The starting design is a 91-residue minibinder built on four helices. Its target is a Pseudomonadota sequence annotated as a large exoprotein involved in heme utilization or adhesion, and may be a single domain of that protein.

Target sequence: MNLRSRYEQAVRELRARAQAMQREGLAAEAIARSLHAERIRLASHFKELTPEPYRSRIYERTLQVYGNEFGPSIEFLRASGKSWEAIIDSATRPGLPPPFD

Starting design: SDDDLLKWYNGGDDLPDSKKIIDRLVAATPEERKEIYKAELKKANGREPTPEEIAAFKAVKRAHMIVFKKDEQGGVDPTPEQLARFDRILA

Folding the sequences together gives this model.
């Protein structure tokens, strides 16, 4: 399985987990904090596996936008005006397909 | 684009949403800006924001203003004069 498919599968598992936590009645804040932390950890793992030149580009852009190489903190997203539900959606949804396999 | 890579890794689309809010802030009067801050944070949080939350929101929008200006200028950091303008808008 290629890098893209592995990451997208891992993100789909986060969505299934979010749905299970919602069915269990957990508060949106608790779900958002848990899944966002996992998404950042997952993203960090896959950034390391990403081929050049894309790996260098993503680290540089992450640093430019967020002031660190890991990505947005939950505090950054909340300060920027994101609801807990928006954070859950973002954490559990892949973006556009990358330009590499 | 590098922003597409961010979206793929992070799942979010922070910059376009911030661009819309920043355009509204630039076009607004100081009184209108106060209402924009309150409305955006109330929508996100379901309650009136604290002064600390408003300050943090402004800090995030300032960071995005810097990103957008740098992109506009081919990767060149904003000048002190450009930064001062951002601070006047966000005052």
């Amino acid at each position: 399985m290629n890098l893209r498919s592995r990451y997208e599968q891992a993100v789909r598992e986060l969505r299934a987990r979010a749905q299970a936590m919602q069915r269990e009645g957990l508060a949106a804040e608790a779900i958002a904090r848990s899944l966002h932390a996992e998404r950042i950890r997952l993203a960090s793992h896959f950034k390391e596996l990403t081929p050049e030149p894309y790996r260098s580009r993503i680290y540089e852009r992450t640093l430019q936008v967020y002031g660190n190489e890991f990505g947005p903190s939950i505090e950054f997203l909340r300060a920027s005006g994101k609801s807990w539900e928006a954070i859950i959606d973002s954490a559990t949804r892949p973006g556009l397909p990358p330009p590499f396999d | 684009s590098d922003d597409d890579l961010l979206k793929w890794y992070n799942g979010g689309d922070d910059l376009p949403d911030s661009k819309k809010i920043i355009d509204r802030l630039v076009a607004a009067t100081p009184e209108e800006r106060k209402e924009i801050y309150k409305a955006e944070l109330k929508k996100a949080n379901g309650r009136e924001p604290t002064p600390e939350e408003i300050a943090a929101f402004k800090a995030v929008k300032r960071a995005h203003m810097i990103v957008f200006k740098k992109d506009e200028q081919g990767g060149v950091d904003p000048t002190p004069e450009q930064l001062a303008r951002f601070d006047r808008i966000l005052a």

All structures and effects described here come from a structural model, and are plausible predictions that no measurement has verified.

The binder meets the target in two main regions. In the first, binder helix 1 lays Leu5, Leu6, Trp8 and Tyr9 against a largely nonpolar surface that includes the target's Phe46, Tyr54, Ile58, Val65 and proline-rich tail. In the second, Ala44 and Asn45 of binder helix 3 join Phe57, Val60, Lys61 and His64 of helix 4 around the target segment from Phe76 to Gly81. Binder helix 2 contributes Leu15, which touches the target's Val65, and Asp17, which forms a salt bridge with the target's Lys82.

Each variant carries one edit and is compared with the template, the best design up to that point.

## Variant 1: L41N

L41N is predicted to weaken affinity for the target. Leu41, in binder helix 3, only grazes the target's Arg78 and Ala79, and asparagine keeps no lasting contact there. So little is lost at the interface that the cause may lie within the binder, since asparagine is more polar than leucine and less suited to a helix.

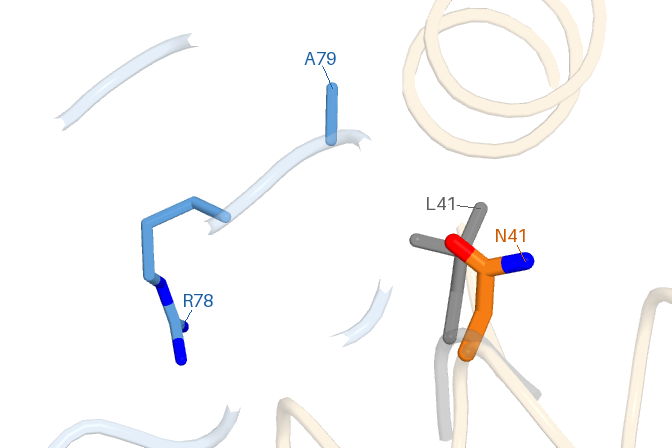
L41N beside the target's Arg78 and Ala79, with the old side chain in gray, the new one in orange and target residues in blue. In every panel, a dashed line is a polar contact in that particular model; the discussion ignores those that don't recur across predictions.

## Variant 2: V60S

V60S is flagged for a large possible loss of affinity. Val60, in binder helix 4, rests against the target's Phe76, Ala79 and Ser80, and with serine the model finds no reliable placement for the binder. A small hydroxyl-bearing side chain probably cannot replace the nonpolar surface that valine offers the phenyl ring and the alanine methyl group.

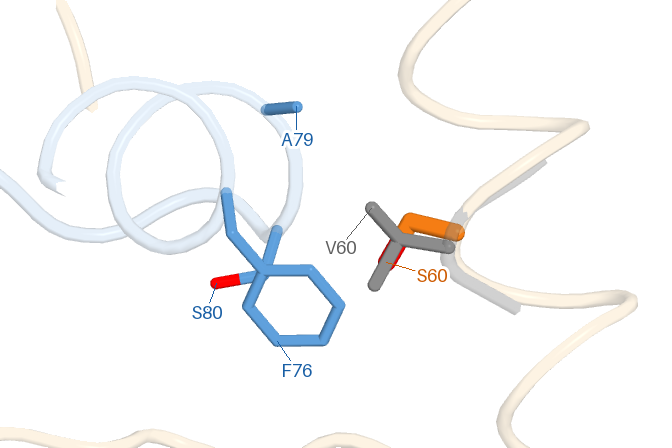
V60S laid onto the template's pose, with the target's Phe76, Ala79 and Ser80.

## Variant 3: L5Y

The computed outcome of L5Y is a more stable complex, and the variant becomes the template. Leu5, in binder helix 1, contacts the target's Tyr54, Ile58 and Pro99. Tyrosine retains these and extends to Pro98 and Phe100. Aromatic rings stack well against prolines and other aromatics, so broader coverage of the target's tail is a plausible source of the gain.

The neighbouring binder residues adjust. Asn10 reaches the target's Pro72, while Asp2, Leu6 and Trp8 stop packing against Arg57, Ile58 and Phe100, respectively.

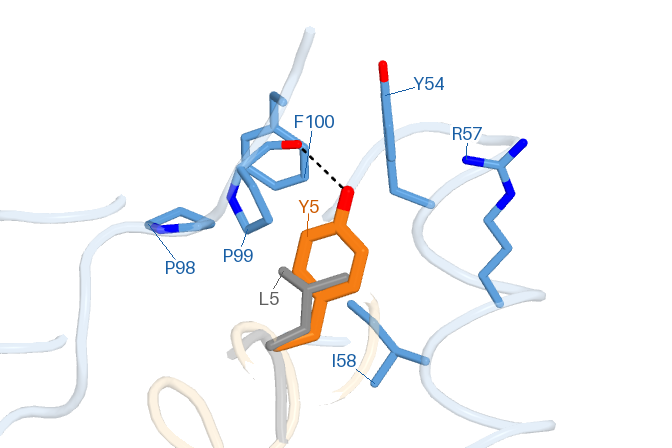
L5Y among the target's Tyr54, Ile58, Pro98, Pro99 and Phe100.

## Variant 4: Y9F

Y9F seems to diminish predicted affinity. Binder Tyr9 sits among the target's Ala43, Phe46, Lys47 and Ile58 and forms a hydrogen bond with Thr50. Phenylalanine occupies the same pocket but has no hydroxyl, and the bond to Thr50 disappears. A salt bridge between binder Asp13 and target Arg93 is also lost. The pocket appears to reward a ring that can satisfy a polar partner as well.

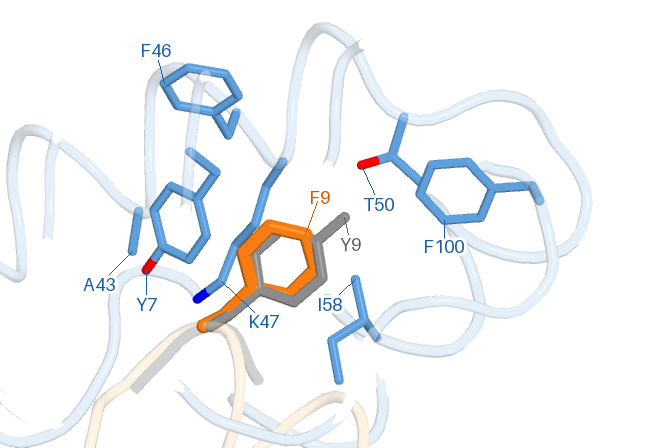
Y9F with the target's Ala43, Phe46, Lys47, Thr50 and Ile58.

## Variant 5: A44M

With A44M applied, modelled binding is greatly reduced. Ala44, in binder helix 3, lies against the target's Gly81. Methionine adds contact with Arg78 and Lys82 and a backbone hydrogen bond to Arg78, but binder Phe57 loses its own contact with Gly81. Because glycine has no side chain, it permits a very close approach, and the longer methionine may wedge the surfaces apart. Added contacts at one position need not improve the whole interface.

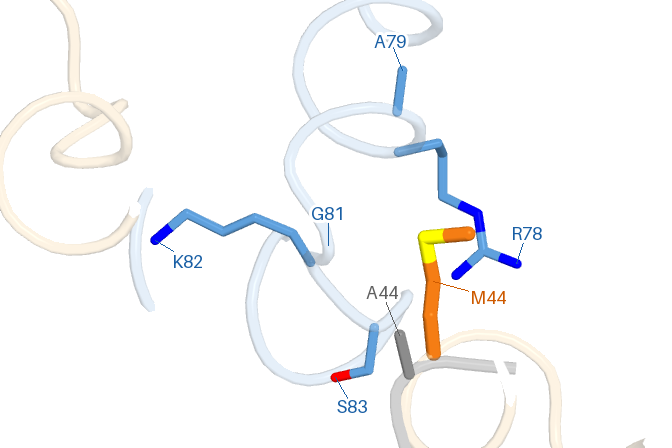
A44M beside the target's Arg78, Gly81 and Lys82.

## Variant 6: L15M

The binder bearing L15M underperforms the template in the model. Both leucine and methionine at this helix 2 position contact the target's Val65, while the salt bridge from binder Asp13 to target Arg93 drops out. The local contacts do not explain the decline, although branched leucine may fit more snugly than flexible methionine.

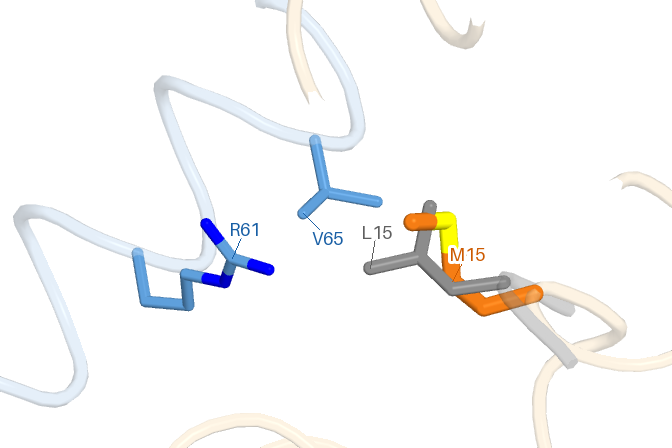
L15M near the target's Arg61 and Val65.

## Variant 7: K61I

K61I is expected to weaken affinity sharply. Lys61, in binder helix 4, donates a hydrogen bond to the backbone of the target's Ser80, and the isoleucine variant has no well-defined bound arrangement. Ser80 ends a target helix, where exposed carbonyl groups favor a positively charged donor. Isoleucine offers neither charge nor a side-chain donor, which probably accounts for the loss.

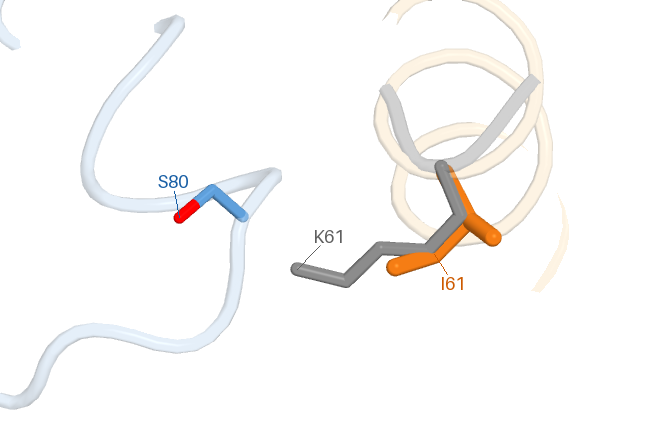
K61I laid onto the template's pose, beside the target's Ser80.

## Variant 8: F57R

For F57R, the model flags a large loss of affinity. Phe57, in binder helix 4, covers the target's Ser80 and Gly81, whereas arginine holds no consistent contact. Binder Ala44 also leaves Gly81, and binder Asp14 loses its hydrogen bond and packing with the target's Tyr66, which binder Leu6 now touches. A flat ring suits a stretch of exposed backbone, and removing it appears to unsettle the interface well beyond this position.

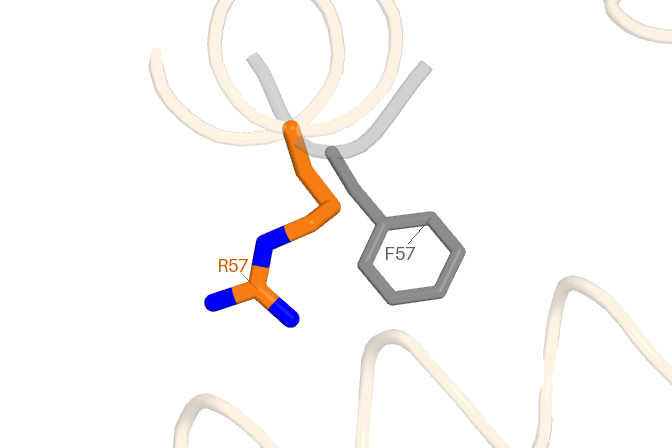
F57R with the template laid onto the variant's pose, where no target residue is near enough to be drawn.

## Variant 9: A56G

The predicted outcome of A56G is a strongly destabilized complex. Ala56, in binder helix 4, makes only glancing contact with the target's Ala79, yet with glycine the model cannot place the binder reliably. That contact seems too small to explain the effect. Glycine may instead loosen the helix that presents binder Phe57, Val60 and Lys61.

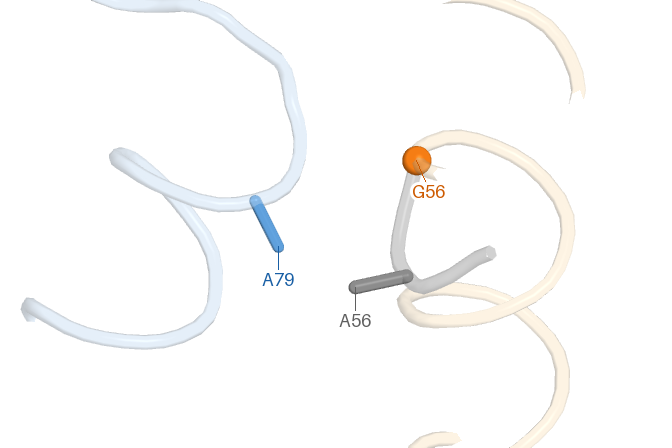
A56G opposite the target's Ala79.

## Variant 10: L15P

L15P seems to diminish computed affinity severely. Binder Leu15 touches the target's Val65, and proline in its place leaves the complex without a dependable pose. Proline lacks the amide hydrogen used in helical hydrogen bonding and restricts the backbone, so it may distort binder helix 2 in addition to removing the leucine side chain.

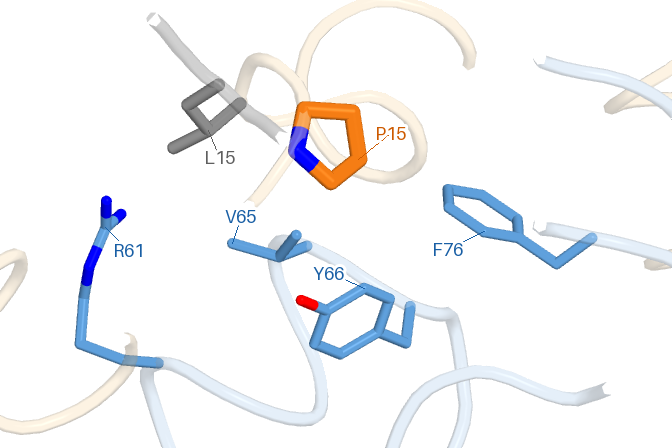
L15P with the target's Arg61, Val65, Tyr66 and Phe76.

## Variant 11: F57K

With F57K applied, binding is predicted to fall steeply. Lysine removes the binder ring that lies over the target's Ser80 and Gly81, and no convincing complex emerges. Like arginine, it puts a flexible, charged chain where a rigid nonpolar face had been. Positive charge near the target's Arg78 and Lys82 may add to the cost, but the missing ring could explain both results.

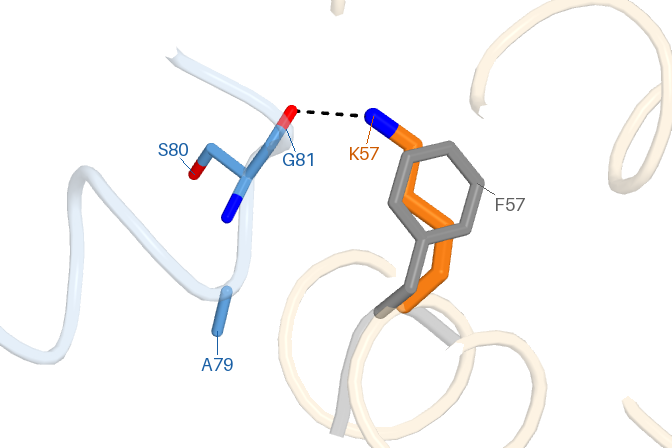
F57K near the target's Ala79, Ser80 and Gly81.

## Variant 12: L6F

The binder bearing L6F falls short of the template in predicted binding. Leu6, in binder helix 1, lies against the target's Arg61, Thr62 and Val65, and phenylalanine adds Tyr66. Binder Tyr9 gains a hydrogen bond to the backbone of target Phe46. However, binder Trp8 loses its backbone hydrogen bond to Arg39 and its contact with Gly95, and binder Asn10 leaves Pro72. The bulkier ring may be accommodated only by shifting its neighbours unfavorably.

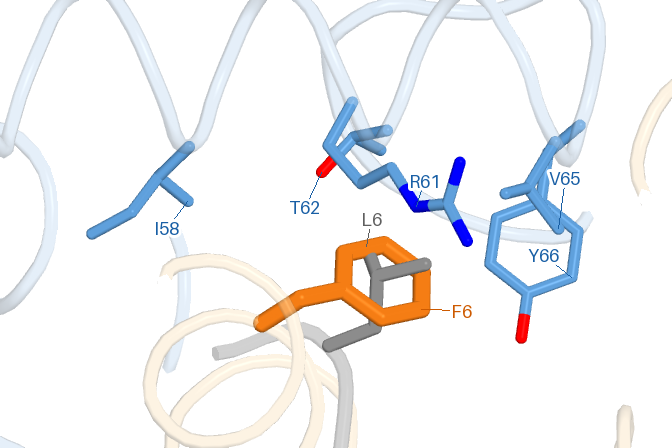
L6F against the target's Arg61, Thr62, Val65 and Tyr66.

## Variant 13: A56M

A56M leaves predicted affinity about as it is, and the template is retained. Methionine turns the faint contact between binder position 56 and the target's Ala79 into full packing, without evident benefit. Alanine and methionine are both nonpolar and both favor helices, whereas glycine does not. This suggests that the position matters more for supporting helix 4 than for touching the target.

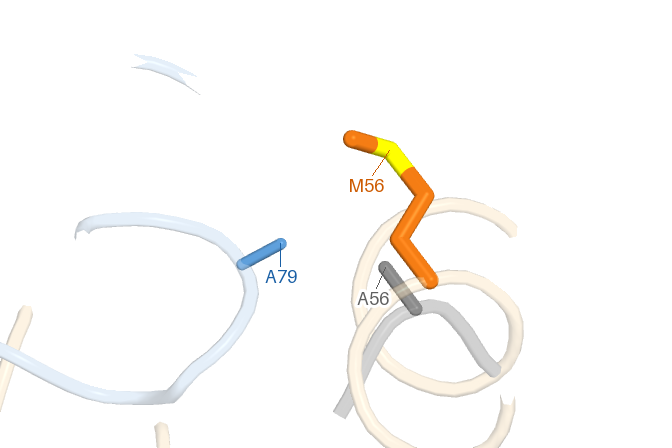
A56M opposite the target's Ala79.

## Variant 14: A56E

A56E carries a flag for a large possible drop in affinity. Where binder Ala56 brushes the target's Ala79, glutamate leaves the model unable to settle on a pose. Size is an unlikely cause, since methionine fits, and glutamate is generally comfortable in helices. Helix support therefore cannot be the whole requirement, and the site probably also disfavors a charge beside nonpolar Ala79.

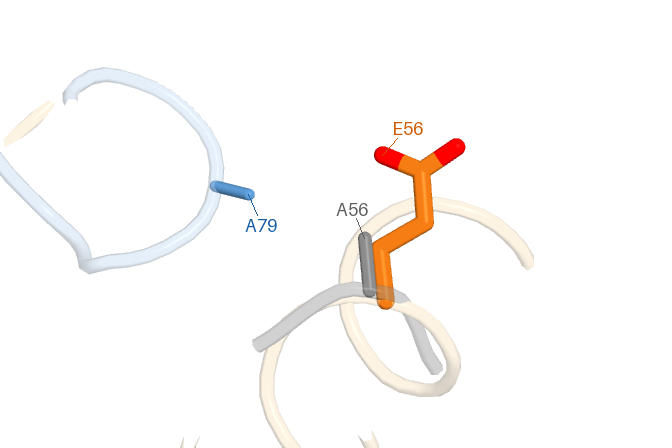
A56E laid onto the template's pose, opposite the target's Ala79.

## Variant 15: L15G

The modelled outcome of L15G is a less stable complex. Glycine gives up the contact of binder Leu15 with the target's Val65 and comes only marginally close to Tyr66. Binder His64 now packs against Val65 and bonds to its backbone, and binder Lys61 gains a hydrogen bond to Ser80, but the salt bridge from binder Asp13 to target Arg93 is lost. As methionine and proline also fall short, leucine probably offers a useful combination of shape and helix stability.

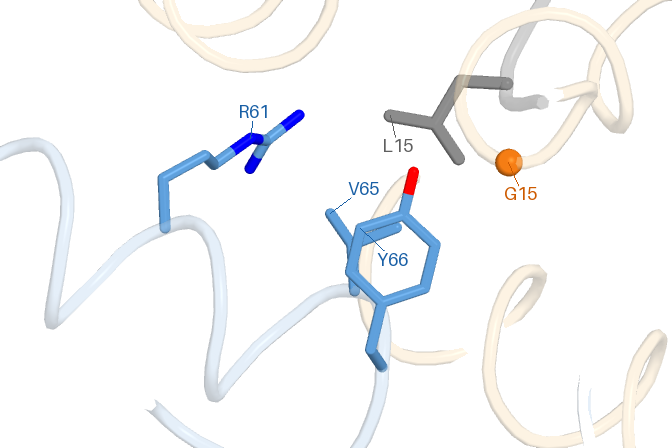
L15G near the target's Arg61, Val65 and Tyr66.

## Variant 16: G11Y

G11Y seems to lower the expected affinity. Gly11, in the binder loop after helix 1, only skims the target's Arg39, Ser90 and Arg93. Tyrosine forms a hydrogen bond with the target's His36 and packs against His36, Arg39, Leu77, Ser90 and Ala91.

Elsewhere, binder Trp8 gains contact with target Glu8, and binder Asn10 bonds to Thr62. Against these gains, binder Tyr5 leaves the target's Pro98 and Phe100, and Trp8 leaves Gly95. The loop may need the backbone freedom of glycine, or the new ring may draw helix 1 away from the target's tail.

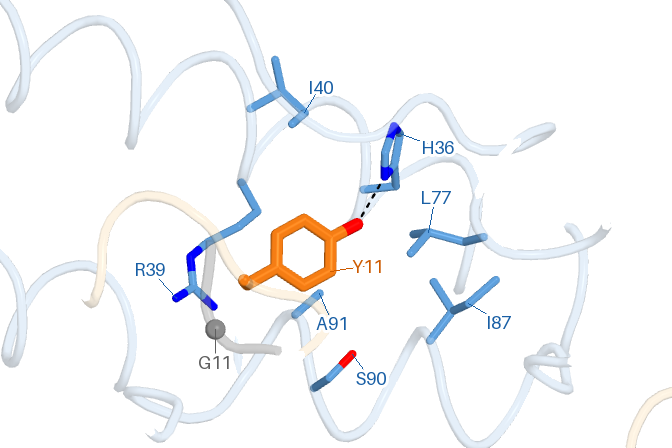
G11Y among the target's His36, Arg39, Leu77, Ser90 and Ala91.

## Variant 17: L6I

With L6I applied, binding is predicted to be enhanced, and the variant becomes the template. Isoleucine keeps the contacts of binder Leu6 with the target's Arg61 and Val65, and exchanges Thr62 for Tyr66. Binder Tyr5 moves from Pro99 and Phe100 to Arg57, where it both packs and forms a hydrogen bond. Binder His64 gains a bond to the backbone of target Val65, while binder Trp8 loses contact with Gly95.

Reaching Tyr66 cannot alone explain the gain, because phenylalanine reaches it too. The compact shape of isoleucine, branched close to the backbone, more likely lets helix 1 settle into a better position.

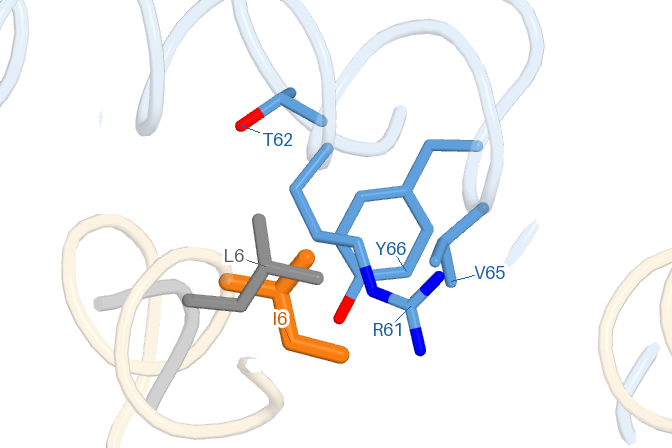
L6I against the target's Arg61, Thr62, Val65 and Tyr66.

## Variant 18: F57T

The binder bearing F57T performs far below the template in the model. Threonine maintains no contact in place of the one that binder Phe57 makes with the target's Ser80 and Gly81. Helix 1 shifts as well: binder Tyr5 trades Arg57 for Phe100, Ile6 touches Thr62, and Trp8 exchanges its backbone bond to target Tyr7 for a bond to Glu8. Threonine is uncharged, so loss of the large nonpolar ring is the simplest explanation shared by all the substitutions at this position.

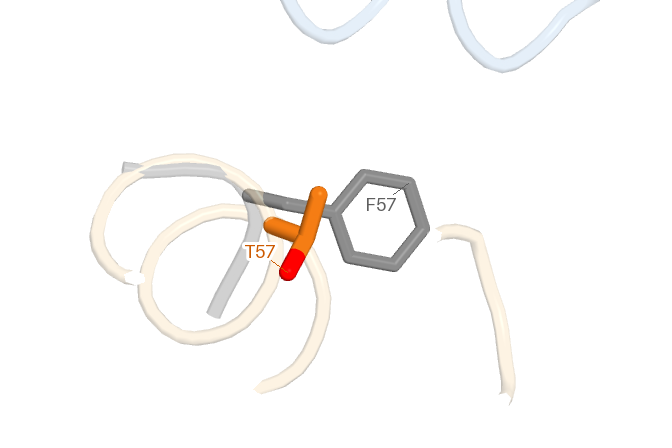
F57T with the template laid onto the variant's pose, where no target residue is near enough to be drawn.

## The final design

The best design overall carries L5Y/L6I. Its predicted binding is far better than that of the starting design, and the model is confident of its interface.

Final design: SDDDYIKWYNGGDDLPDSKKIIDRLVAATPEERKEIYKAELKKANGREPTPEEIAAFKAVKRAHMIVFKKDEQGGVDPTPEQLARFDRILA

The region around helix 1 sits differently from the start. Binder Trp8 now fills the pocket of target Ala43, Phe46, Lys47 and Ile58 that Tyr9 first occupied. Binder Tyr9 extends toward the target's Ile40, Thr62, Phe70 and Pro72 and bonds to Lys47, and binder Gly11 forms a backbone hydrogen bond with Ser90. The contacts of helices 3 and 4 with the target segment from Phe76 to Gly81 are preserved.

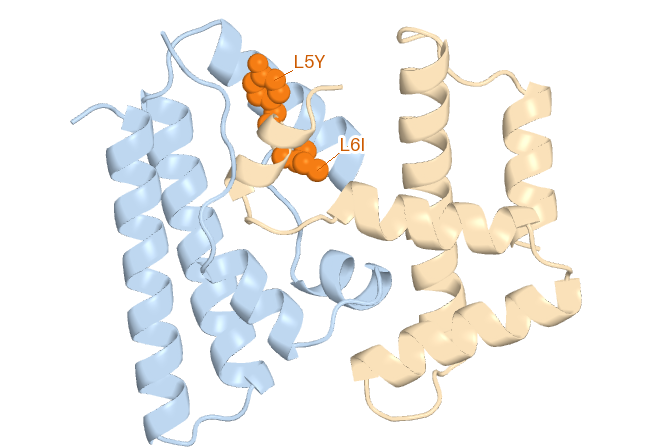
The final complex, with the target in pale blue, the binder in pale orange and the side chains changed by L5Y/L6I as orange spheres.

## What the target wants from a binder

Along the target surface from Arg57 to Tyr66, the predictions favor tyrosine at binder position 5, compact isoleucine at position 6 and leucine at position 15. Binder Trp8 and Tyr9 supply aromatic rings to the adjoining pocket. The Tyr9 hydroxyl appears worth keeping, although it was tested only in the earlier arrangement, and Trp8 was never varied. Salt bridges to the target's Arg61 and Lys82 persist but are likewise untested.

The largest predicted losses cluster around target Phe76 to Gly81. Here the model favors an aromatic ring at binder position 57, a nonpolar side chain at 60, and a lysine at 61 that can bond to the backbone of target Ser80. Position 44 is best left small, and position 56 accepts a nonpolar helix former such as alanine or methionine.

The predictions argue against polar replacements at binder positions 41, 57 and 60, charge at 56, glycine at 15 or 56, and proline at 15. They also argue against bulk at positions 6, 11 and 44, where larger side chains gain contacts of their own while their neighbours lose others.